Design review of a minibinder against an archaeal ATP-dependent zinc protease

The binder covers a patch on an archaeal ATP-dependent zinc protease made up of a short helix, the glycine- and proline-containing loop that follows it, several neighbouring strands and a lysine-rich loop. The target chain shown may be a single domain of the protein.

Target sequence: MDDSRKKIIGLVELIRVIGKKKSVLKKALVDTGATRTCVDMKLAGRVGLGPVVSSVRIKNKRGHAGYDRRPVVKGIVEIQGLRIPLEMSLEDRSHMAYKVLLGRDALFGKFIVDVSRTHSSNKIKDTN

Starting binder, 68 residues: NKEEAIKSLKKMYDNVAEFANFDEKNKEKFKKLYEEFKKEYEKAVKYLSKEDREKYEMALIYFKTLLE

Modelled complex:
């Protein structure tokens, strides 16, 4: 029953990031390897994601110690008409193709990932 | 005192968060509020739990990034 009601999501999905100030459409990368959804910090500020509720430790790829933590903020993402309240980590994604990474927290119980849906078409326009 | 410092810090967080958008007309006001928030954090930090210190330090990083 529950599996028959889950929606299909691809590897790239057009979503809405909803904050206190406004909402924006963004293409998001779906990452089943990530526990937590992550949003670019400047994007988070533009839409008004908050308050800060905790921190997460990032993994030790870059070396060190003491600045290995990132803010976690409350907010809402809307995916295929579903509004999903989340606690999202923030990082600098200014140099990344995708300002939003959808983790398992966004997908659990709601979506089945179809890896054959690999790329957003160039017909889909997002707001930066 | 402890209670006043914590209350003032919580109030300043809310004030900064209200103006923490990318509205150019309010950028100087946001910067001023951010500096006041930072000052209030420095006054209150010795009274905060480890968890609350991390939360407010993350808020400082977030708001500072929005100033840039």
């Amino acid at each position: 029953m529950d599996d028959s009601r889950k929606k299909i999501i691809g590897l790239v999905e057009l979503i809405r990031v909803i904050g206190k100030k406004k909402s924006v459409l963004k293409k998001a990368l779906v990452d089943t390897g990530a526990t937590r959804t992550c949003v670019d910090m400047k994007l988070a500020g533009r839409v008004g994601l908050g308050p800060v509720v905790s921190s997460v430790r990032i993994k030790n790829k870059r070396g060190h110690a003491g600045y290995d933590r990132r803010p976690v903020v409350k907010g809402i993402v809307e995916i295929q008409g579903l509004r999903i309240p989340l606690e999202m980590s923030l990082e600098d994604r200014s140099h990344m193709a995708y300002k939003v990474l959808l983790g398992r927290d966004a997908l659990f119980g709601k979506f089945i990932v179809d890896v054959s849906r690999t790329h957003s078409s160039n017909k889909i326009k997002d707001t930066n | 005192n402890k209670e006043e410092a914590i209350k003032s810090l919580k109030k300043m967080y809310d004030n900064v968060a209200e103006f923490a958008n990318f509205d150019e007309k309010n950028k100087e006001k946001f910067k001023k509020l951010y500096e006041e928030f930072k000052k209030e954090y420095e006054k209150a930090v010795k009274y905060l739990s480890k968890e609350d210190r991390e939360k407010y330090e993350m808020a400082l990083i977030y708001f500072k990034t929005l100033l840039e």

All structures were computed, and the effect of each mutation was inferred from those predictions rather than measured. Each mutant was made from the best design so far and compared with it.

Mutant 1. Asn21→Asp/Leu66→Val changed a binder loop residue lying against target Lys21 and a helix 3 residue resting on target Gly45. The predicted verdict was a roughly equivalent binder, and the starting design stayed. Asp21 only grazed Lys21, while Val66 still met Gly45. A negative charge near the lysine brought no evident gain, at least in this pairing.

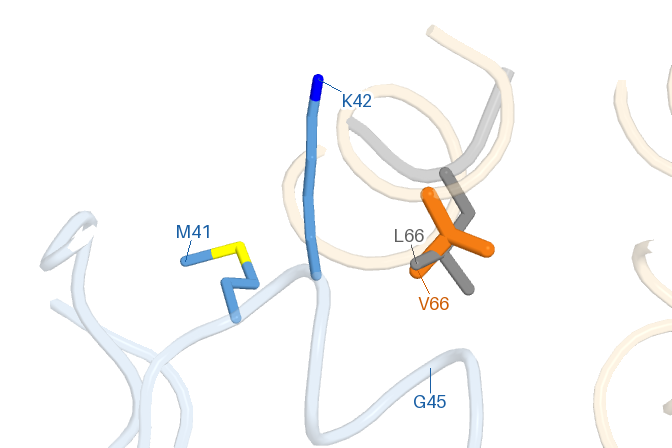
Leu66→Val near target Met41, Lys42 and Gly45, with the old side chain gray, the new one orange and target residues blue. In every panel, a dashed line is a polar contact in that particular model; only those that persist from model to model count as bonds in the text.

Mutant 2. Tyr13→Gly removed a helix 1 side chain that lay against target Pro51 and hydrogen-bonded to the backbone of target Val52. The mutant showed far poorer predicted binding and was dropped. Gly13 made no lasting contact with the target. Losing both interactions probably explained the result, although glycine may also have loosened the helix.

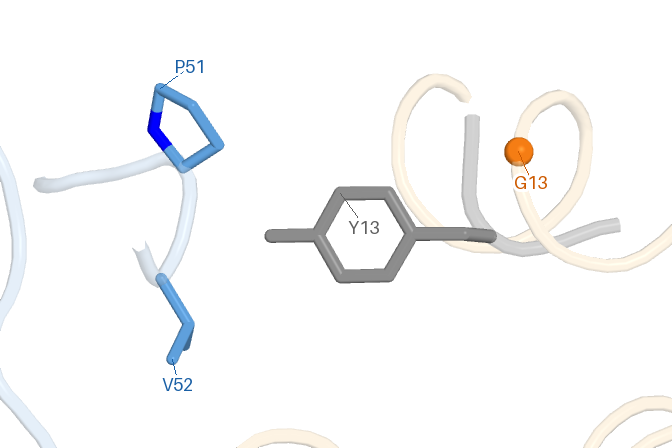
Tyr13→Gly beside target Pro51 and Val52.

Mutant 3. Met58→Leu/Tyr62→Phe altered two helix 3 residues. Met58 had touched target Ser55, Arg69, Arg70 and Pro71. Tyr62 had nestled among target Met41, Ala44, Gly45, Val73 and Leu90, hydrogen-bonding to the backbone of Ala44 and Leu49. The pair left a far weaker predicted binder and was discarded. The mutant could not be placed reliably on the target. Phenylalanine lacks tyrosine's hydrogen-bonding hydroxyl, but this mutant could not separate that loss from the change at 58.

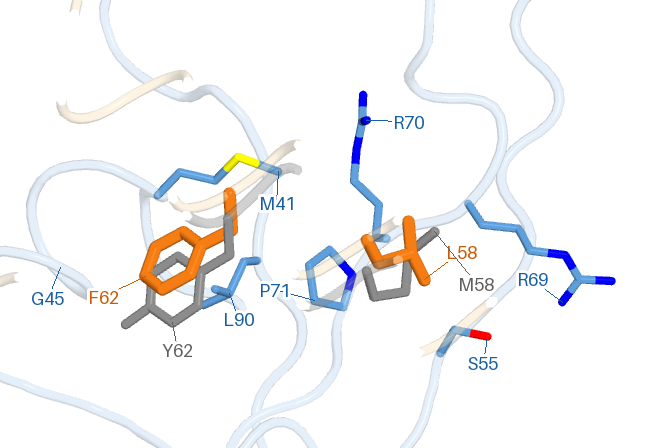
Met58→Leu/Tyr62→Phe among target Met41, Gly45, Arg69, Pro71 and Leu90.

Mutant 4. Tyr62→Leu replaced only the tyrosine, in its site between the target's helix and strands. Predicted binding was sharply down, and tyrosine stayed. Again no dependable binding position emerged. Leucine is hydrophobic but has neither ring nor hydroxyl, so the site probably needed tyrosine's shape, its hydrogen bonds or both.

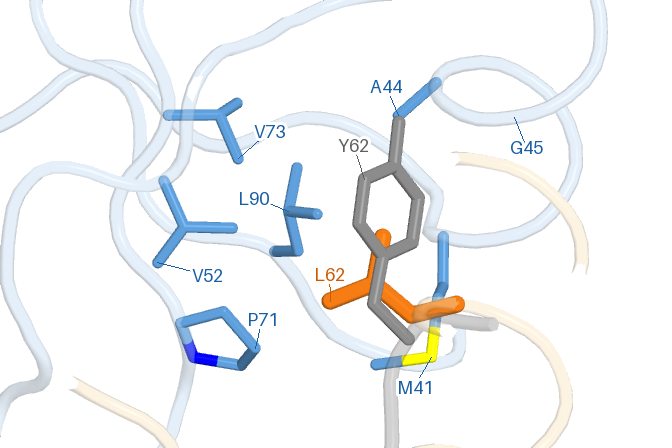
Tyr62→Leu among target Met41, Ala44, Gly45, Val73 and Leu90.

Mutant 5. Met58→Ile changed only the methionine lying across target Ser55 and Arg69 to Pro71. The computed verdict was a severely impaired binder, and methionine stayed. The mutant's placement was uncertain. Isoleucine branches close to the backbone and may have been unable to follow a surface that suited the flexible, unbranched methionine.

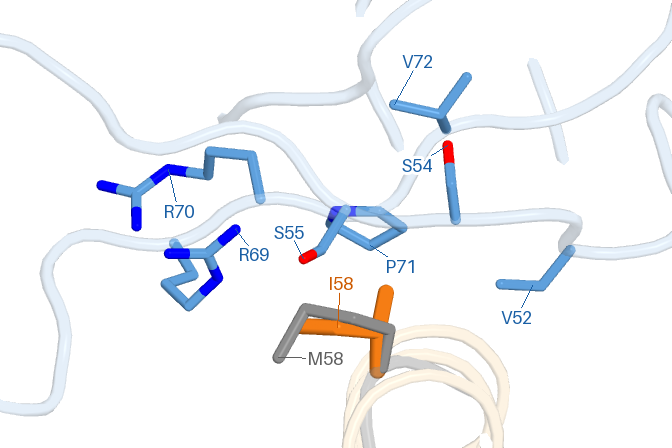
Met58→Ile, laid onto the earlier design's pose, near target Ser55, Arg69, Arg70 and Pro71.

Mutant 6. Ala17→Ser/Ala20→Leu changed a helix 1 residue that brushed target Lys21 and a loop residue that formed a backbone hydrogen bond with it. The mutant showed better predicted binding and became the best design so far. Ser17 lightly touched target Pro51, and Leu20 settled on target Gly50. Binder Asn21 now met target Lys20 and binder Phe22 gained a backbone hydrogen bond to Lys21, although binder Lys50 approached the like-charged target Arg57. Leucine may have covered the glycine-containing loop more fully, but neither mutation was tested alone.

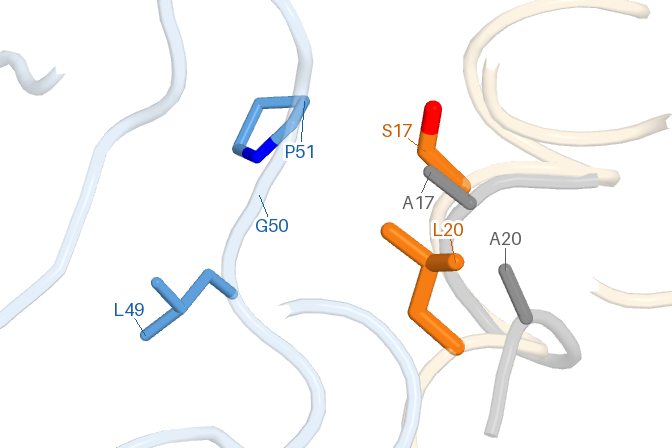
Ala17→Ser/Ala20→Leu near target Leu49, Gly50 and Pro51, with the old binder laid onto the new pose.

Mutant 7. Phe19→His changed a helix 1 residue that had no persistent target contact. It left the binder weaker in the prediction and was not kept. His19 did not engage the target either, so the contacts did not explain the loss. The more hydrophobic phenylalanine may have supported the binder's own fold.

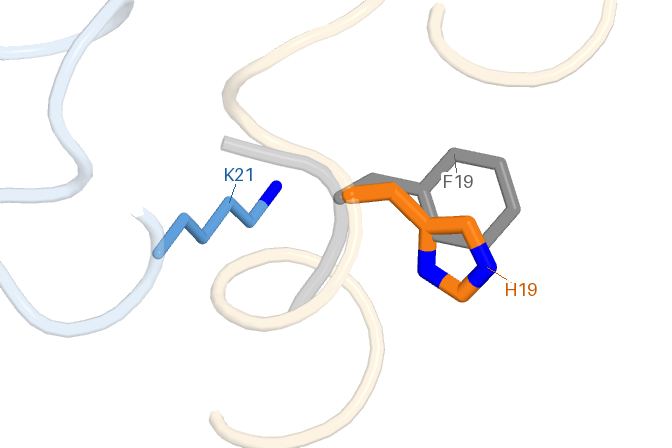
Phe19→His near target Lys21, with the old binder laid onto the new pose.

Mutant 8. Leu20→Ile swapped the loop residue on target Gly50 for its isomer. Predicted binding was down, and leucine stayed. Ile20 lay against target Gly48 instead, and binder Phe22 lost its backbone hydrogen bond to target Lys21. Moving the branch closer to the backbone may have changed how the loop sat.

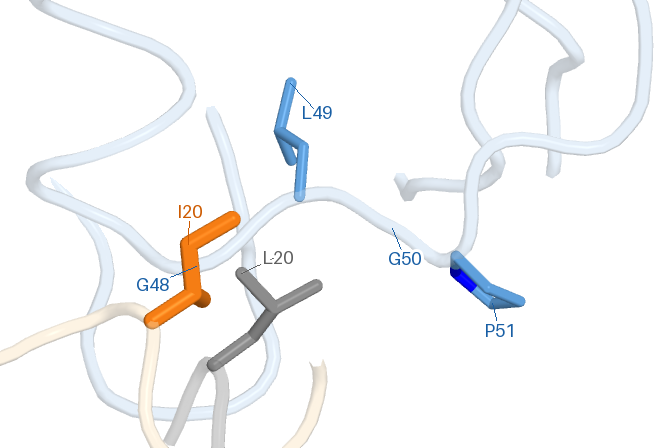
Leu20→Ile beside target Gly48, Leu49, Gly50 and Pro51.

Mutant 9. Asn21→Gly removed the loop side chain that touched target Lys20. The predicted verdict was an improved binder, which became the best design so far. Gly21 formed a backbone-to-backbone hydrogen bond with target Gly45. Binder Leu20 reached target Gly48, binder Asp23 formed a salt bridge with target Lys22, and the backbone hydrogen bond to target Lys21 passed from binder Phe22 to Phe19. Glycine's small size and conformational freedom probably let the loop approach the target helix.

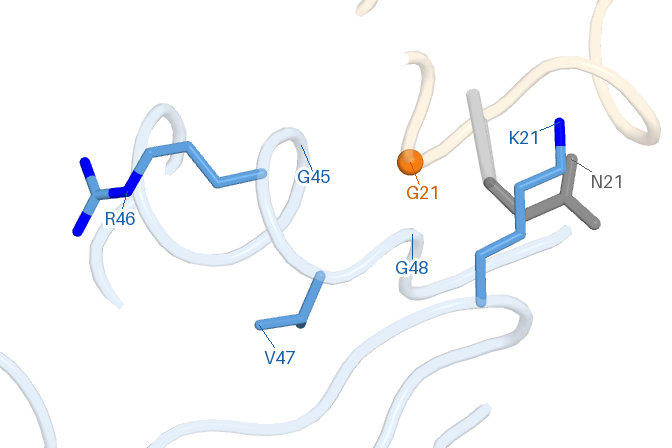
Asn21→Gly near target Lys21, Gly45, Arg46 and Gly48, with the old binder laid onto the new pose.

Mutant 10. Glu35→Leu changed a helix 2 residue away from the interface. The mutant showed essentially unchanged predicted binding and was not carried forward. Leu35 also stayed clear of the target, which probably explained the indifference. Binder Leu20 gained a backbone hydrogen bond to target Lys21, without evident benefit.

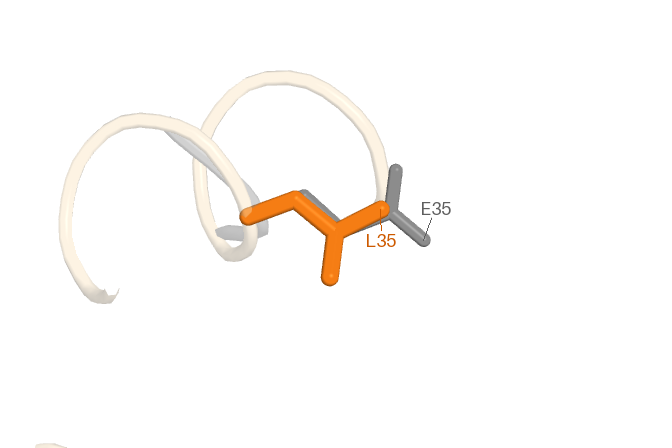
Glu35→Leu, with no target residue close enough to be drawn.

Mutant 11. Phe22→Leu replaced a loop residue in glancing contact with target Lys22. It left a weaker predicted binder and was dropped. Leu22 rested against target Lys21 and binder Glu68 gained a salt bridge to target Lys42, but binder Phe19 lost its backbone hydrogen bond to Lys21. The ring may have helped shape the loop in a way the added contacts could not replace.

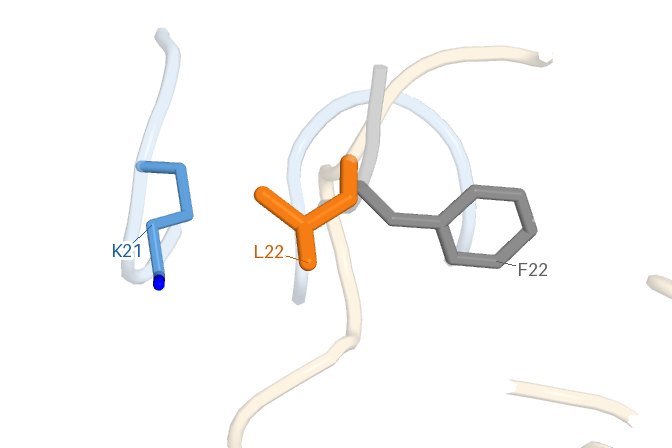
Phe22→Leu beside target Lys21.

Mutant 12. Phe22→Asp put a negative charge in place of the same ring at the edge of target Lys22. Predicted binding was down, and phenylalanine stayed. Asp22 only skimmed target Lys21, and binder Phe19 again lost its hydrogen bond. That shared loss suggested a structural role for Phe22 that neither an aliphatic nor an acidic residue filled.

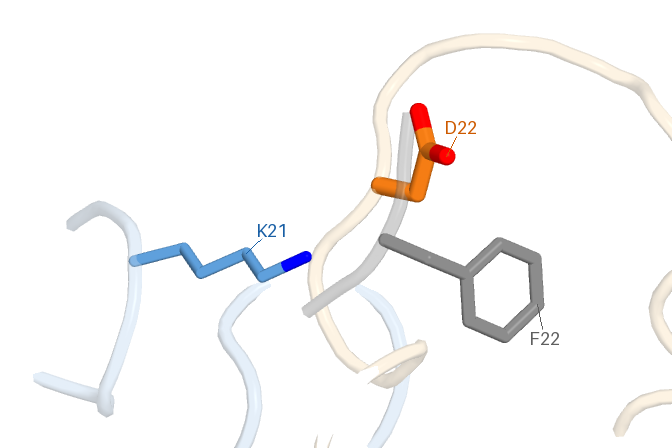
Phe22→Asp beside target Lys21.

Mutant 13. Glu54→Phe replaced a helix 3 residue that lay against target Arg69 and formed a salt bridge with it. The computed verdict was an improved binder, and it became the best design so far. Phe54 kept the contact with Arg69 without the salt bridge, while binder Met58 lost its contact with target Ser55. An aromatic ring can stack against arginine, which may have been worth more than a solvent-exposed charge pair.

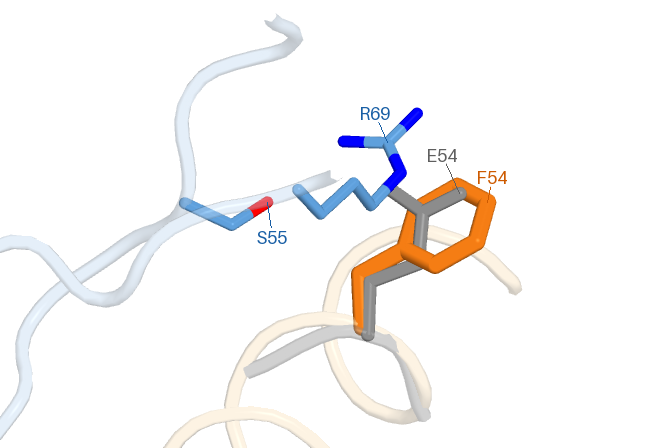
Glu54→Phe beside target Ser55 and Arg69.

Mutant 14. Ala59→Tyr enlarged a helix 3 residue that sat against target Val52. The mutant showed far poorer predicted binding and was discarded. No trustworthy arrangement of the complex emerged. There was probably too little room for a ring between helix 3 and the valine.

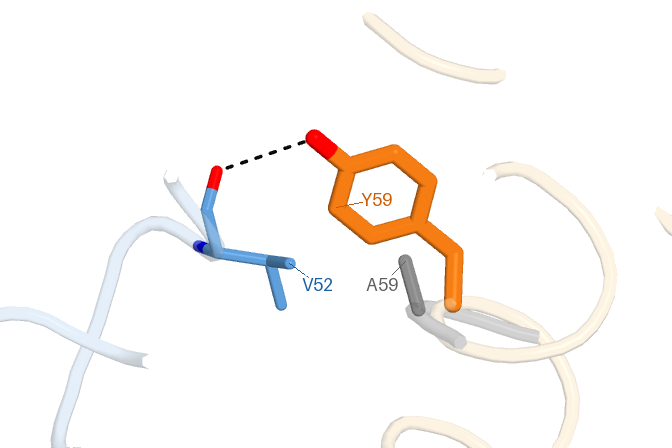
Ala59→Tyr beside target Val52.

Mutant 15. Ala59→Ile put a branched aliphatic side chain at the same contact with target Val52. It left a far weaker predicted binder, and alanine stayed. Ile59 still touched Val52, but binder Ser17 came away from target Pro51. Even this smaller increase in bulk may have kept the binder from seating closely.

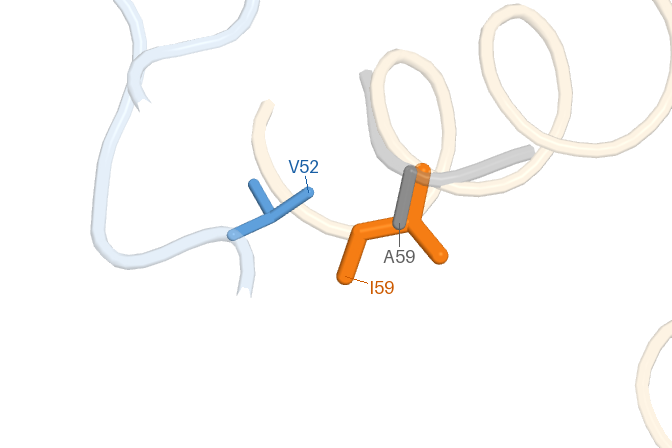
Ala59→Ile beside target Val52.

Mutant 16. Leu20→Gln changed the loop residue that now covered target Gly48 and made a backbone hydrogen bond to target Lys21. Predicted binding was steeply down, and leucine stayed. Gln20 only brushed target Lys20, Lys21 and Gly48. Binder Ser17, Gly21 and Asp23 lost their respective links to target Pro51, Gly45 and Lys22. Leucine's nonpolar contact probably anchored this whole stretch.

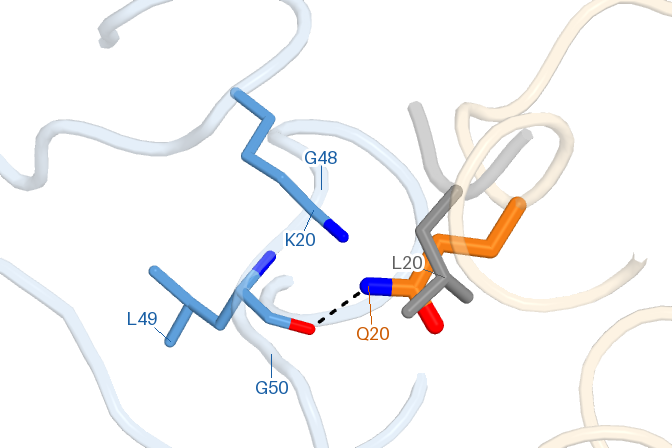
Leu20→Gln near target Lys20, Gly48, Leu49 and Gly50.

Mutant 17. Glu68→Gln neutralized the side chain of the binder's last residue, which scarcely reached target Lys42. The predicted verdict was an equivalent binder, and glutamate stayed. Gln68 had no consistent target contact, suggesting that the charge and its marginal contact had contributed little.

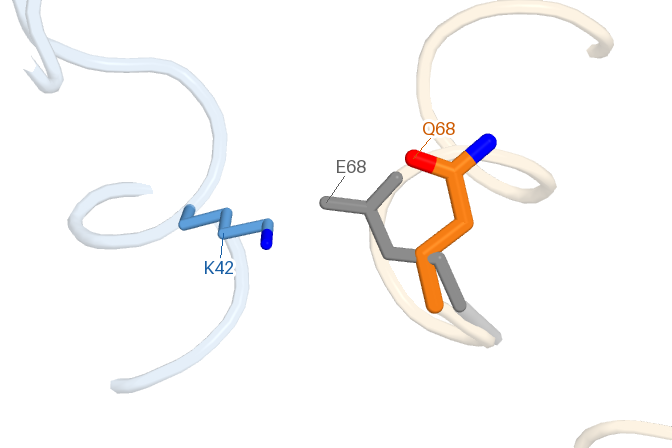
Glu68→Gln near target Lys42.

Mutant 18. Lys55→Gly/Leu66→Met changed two helix 3 residues, the lysine lying along target Val52 and Val53 and the leucine on target Gly45. The mutant showed much poorer predicted binding and was dropped. The binder shifted on the target. Gly55 made a backbone-to-backbone hydrogen bond with target Arg69, while Met66 touched target Gly45 and Gly48 and made a backbone hydrogen bond to Lys21. Other contacts appeared too, but binder Tyr13 lost its hold on target Pro51 and Val52, and binder Ser17 moved from Pro51 to Val52. Displacing Tyr13 was a plausible cause, though neither mutation could be blamed individually.

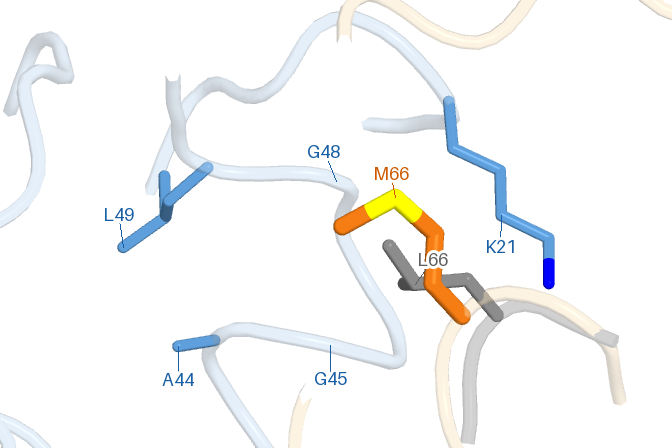
Leu66→Met near target Lys21, Gly45 and Gly48, with the old binder laid onto the new pose.

Mutant 19. Phe19→Lys/Leu20→Phe changed a helix 1 residue grazing target Lys21 and the loop residue that covered target Gly48 and had a backbone hydrogen bond to Lys21. The pair left a far weaker predicted binder and was discarded. Lys19 still only grazed Lys21, and Phe20 lay on target Gly45. Binder Tyr62 gained contact with target Leu49, but binder Tyr13 and Ser17 left target Pro51, and binder Gly21 lost its bond to Gly45. The larger ring may have displaced the loop, though losing Phe19 had also been costly in mutant 7.

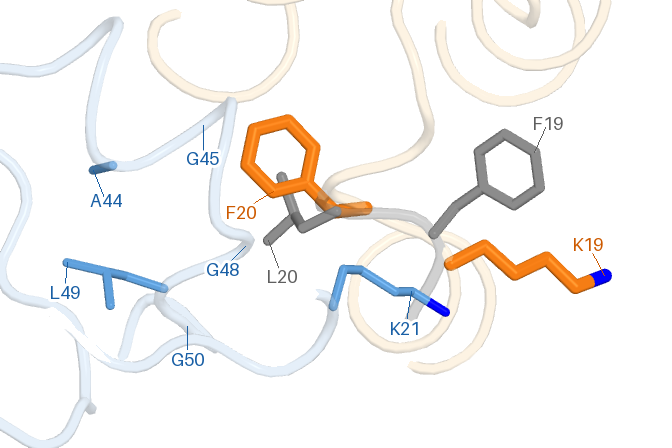
Phe19→Lys/Leu20→Phe near target Lys21, Gly45, Gly48 and Gly50.

The best design overall was mutant 13, carrying Ala17→Ser/Ala20→Leu/Asn21→Gly/Glu54→Phe. It was predicted to bind far better than the starting design, and its interface was modelled with confidence.

Final sequence: NKEEAIKSLKKMYDNVSEFLGFDEKNKEKFKKLYEEFKKEYEKAVKYLSKEDRFKYEMALIYFKTLLE

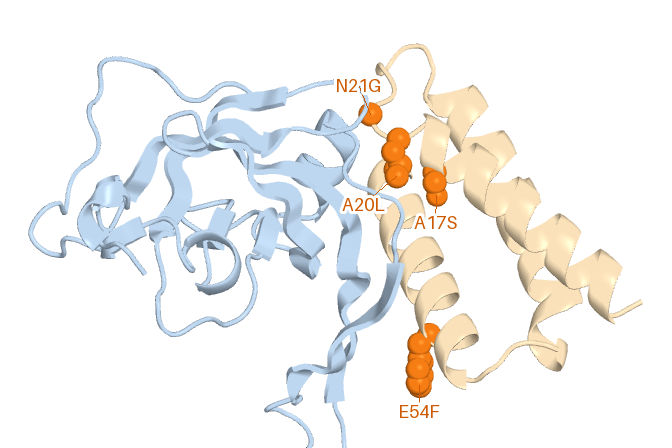
The whole final complex, with the target pale blue, the binder pale orange and the side chains that differ from the start as orange spheres.

On binder helix 3, the predictions favored tyrosine at 62, fitted among target Met41, Val52, Val73 and Leu90 and hydrogen-bonded to the backbone of Ala44, Gly45 and Leu49. They also favored a flexible methionine at 58 over target Arg69 to Pro71, a small alanine at 59 against target Val52, and phenylalanine rather than glutamate at 54 against Arg69. Binder Lys55, Thr65 and Leu66 completed this face, although none was tested alone.

On helix 1 and the following loop, the predictions favored tyrosine at 13 against target Pro51 and Val52, leucine at 20 over target Gly48, and glycine at 21 for a backbone hydrogen bond to target Gly45. Phenylalanines at 19 and 22 were preferred despite little side-chain contact with the target. Binder Glu18 and Asp23 formed salt bridges with target Lys20 and Lys22, but their contribution was untested.

The predictions disfavored added bulk at 59, isoleucine at 58 or 20, polar glutamine at 20, and the replacements tried for either interface tyrosine. Although this surface is rich in lysine and arginine, the aspartates introduced near it brought no predicted gain. Close nonpolar fit and hydrogen bonds to the target's exposed backbone appeared to count for more than added opposite charge.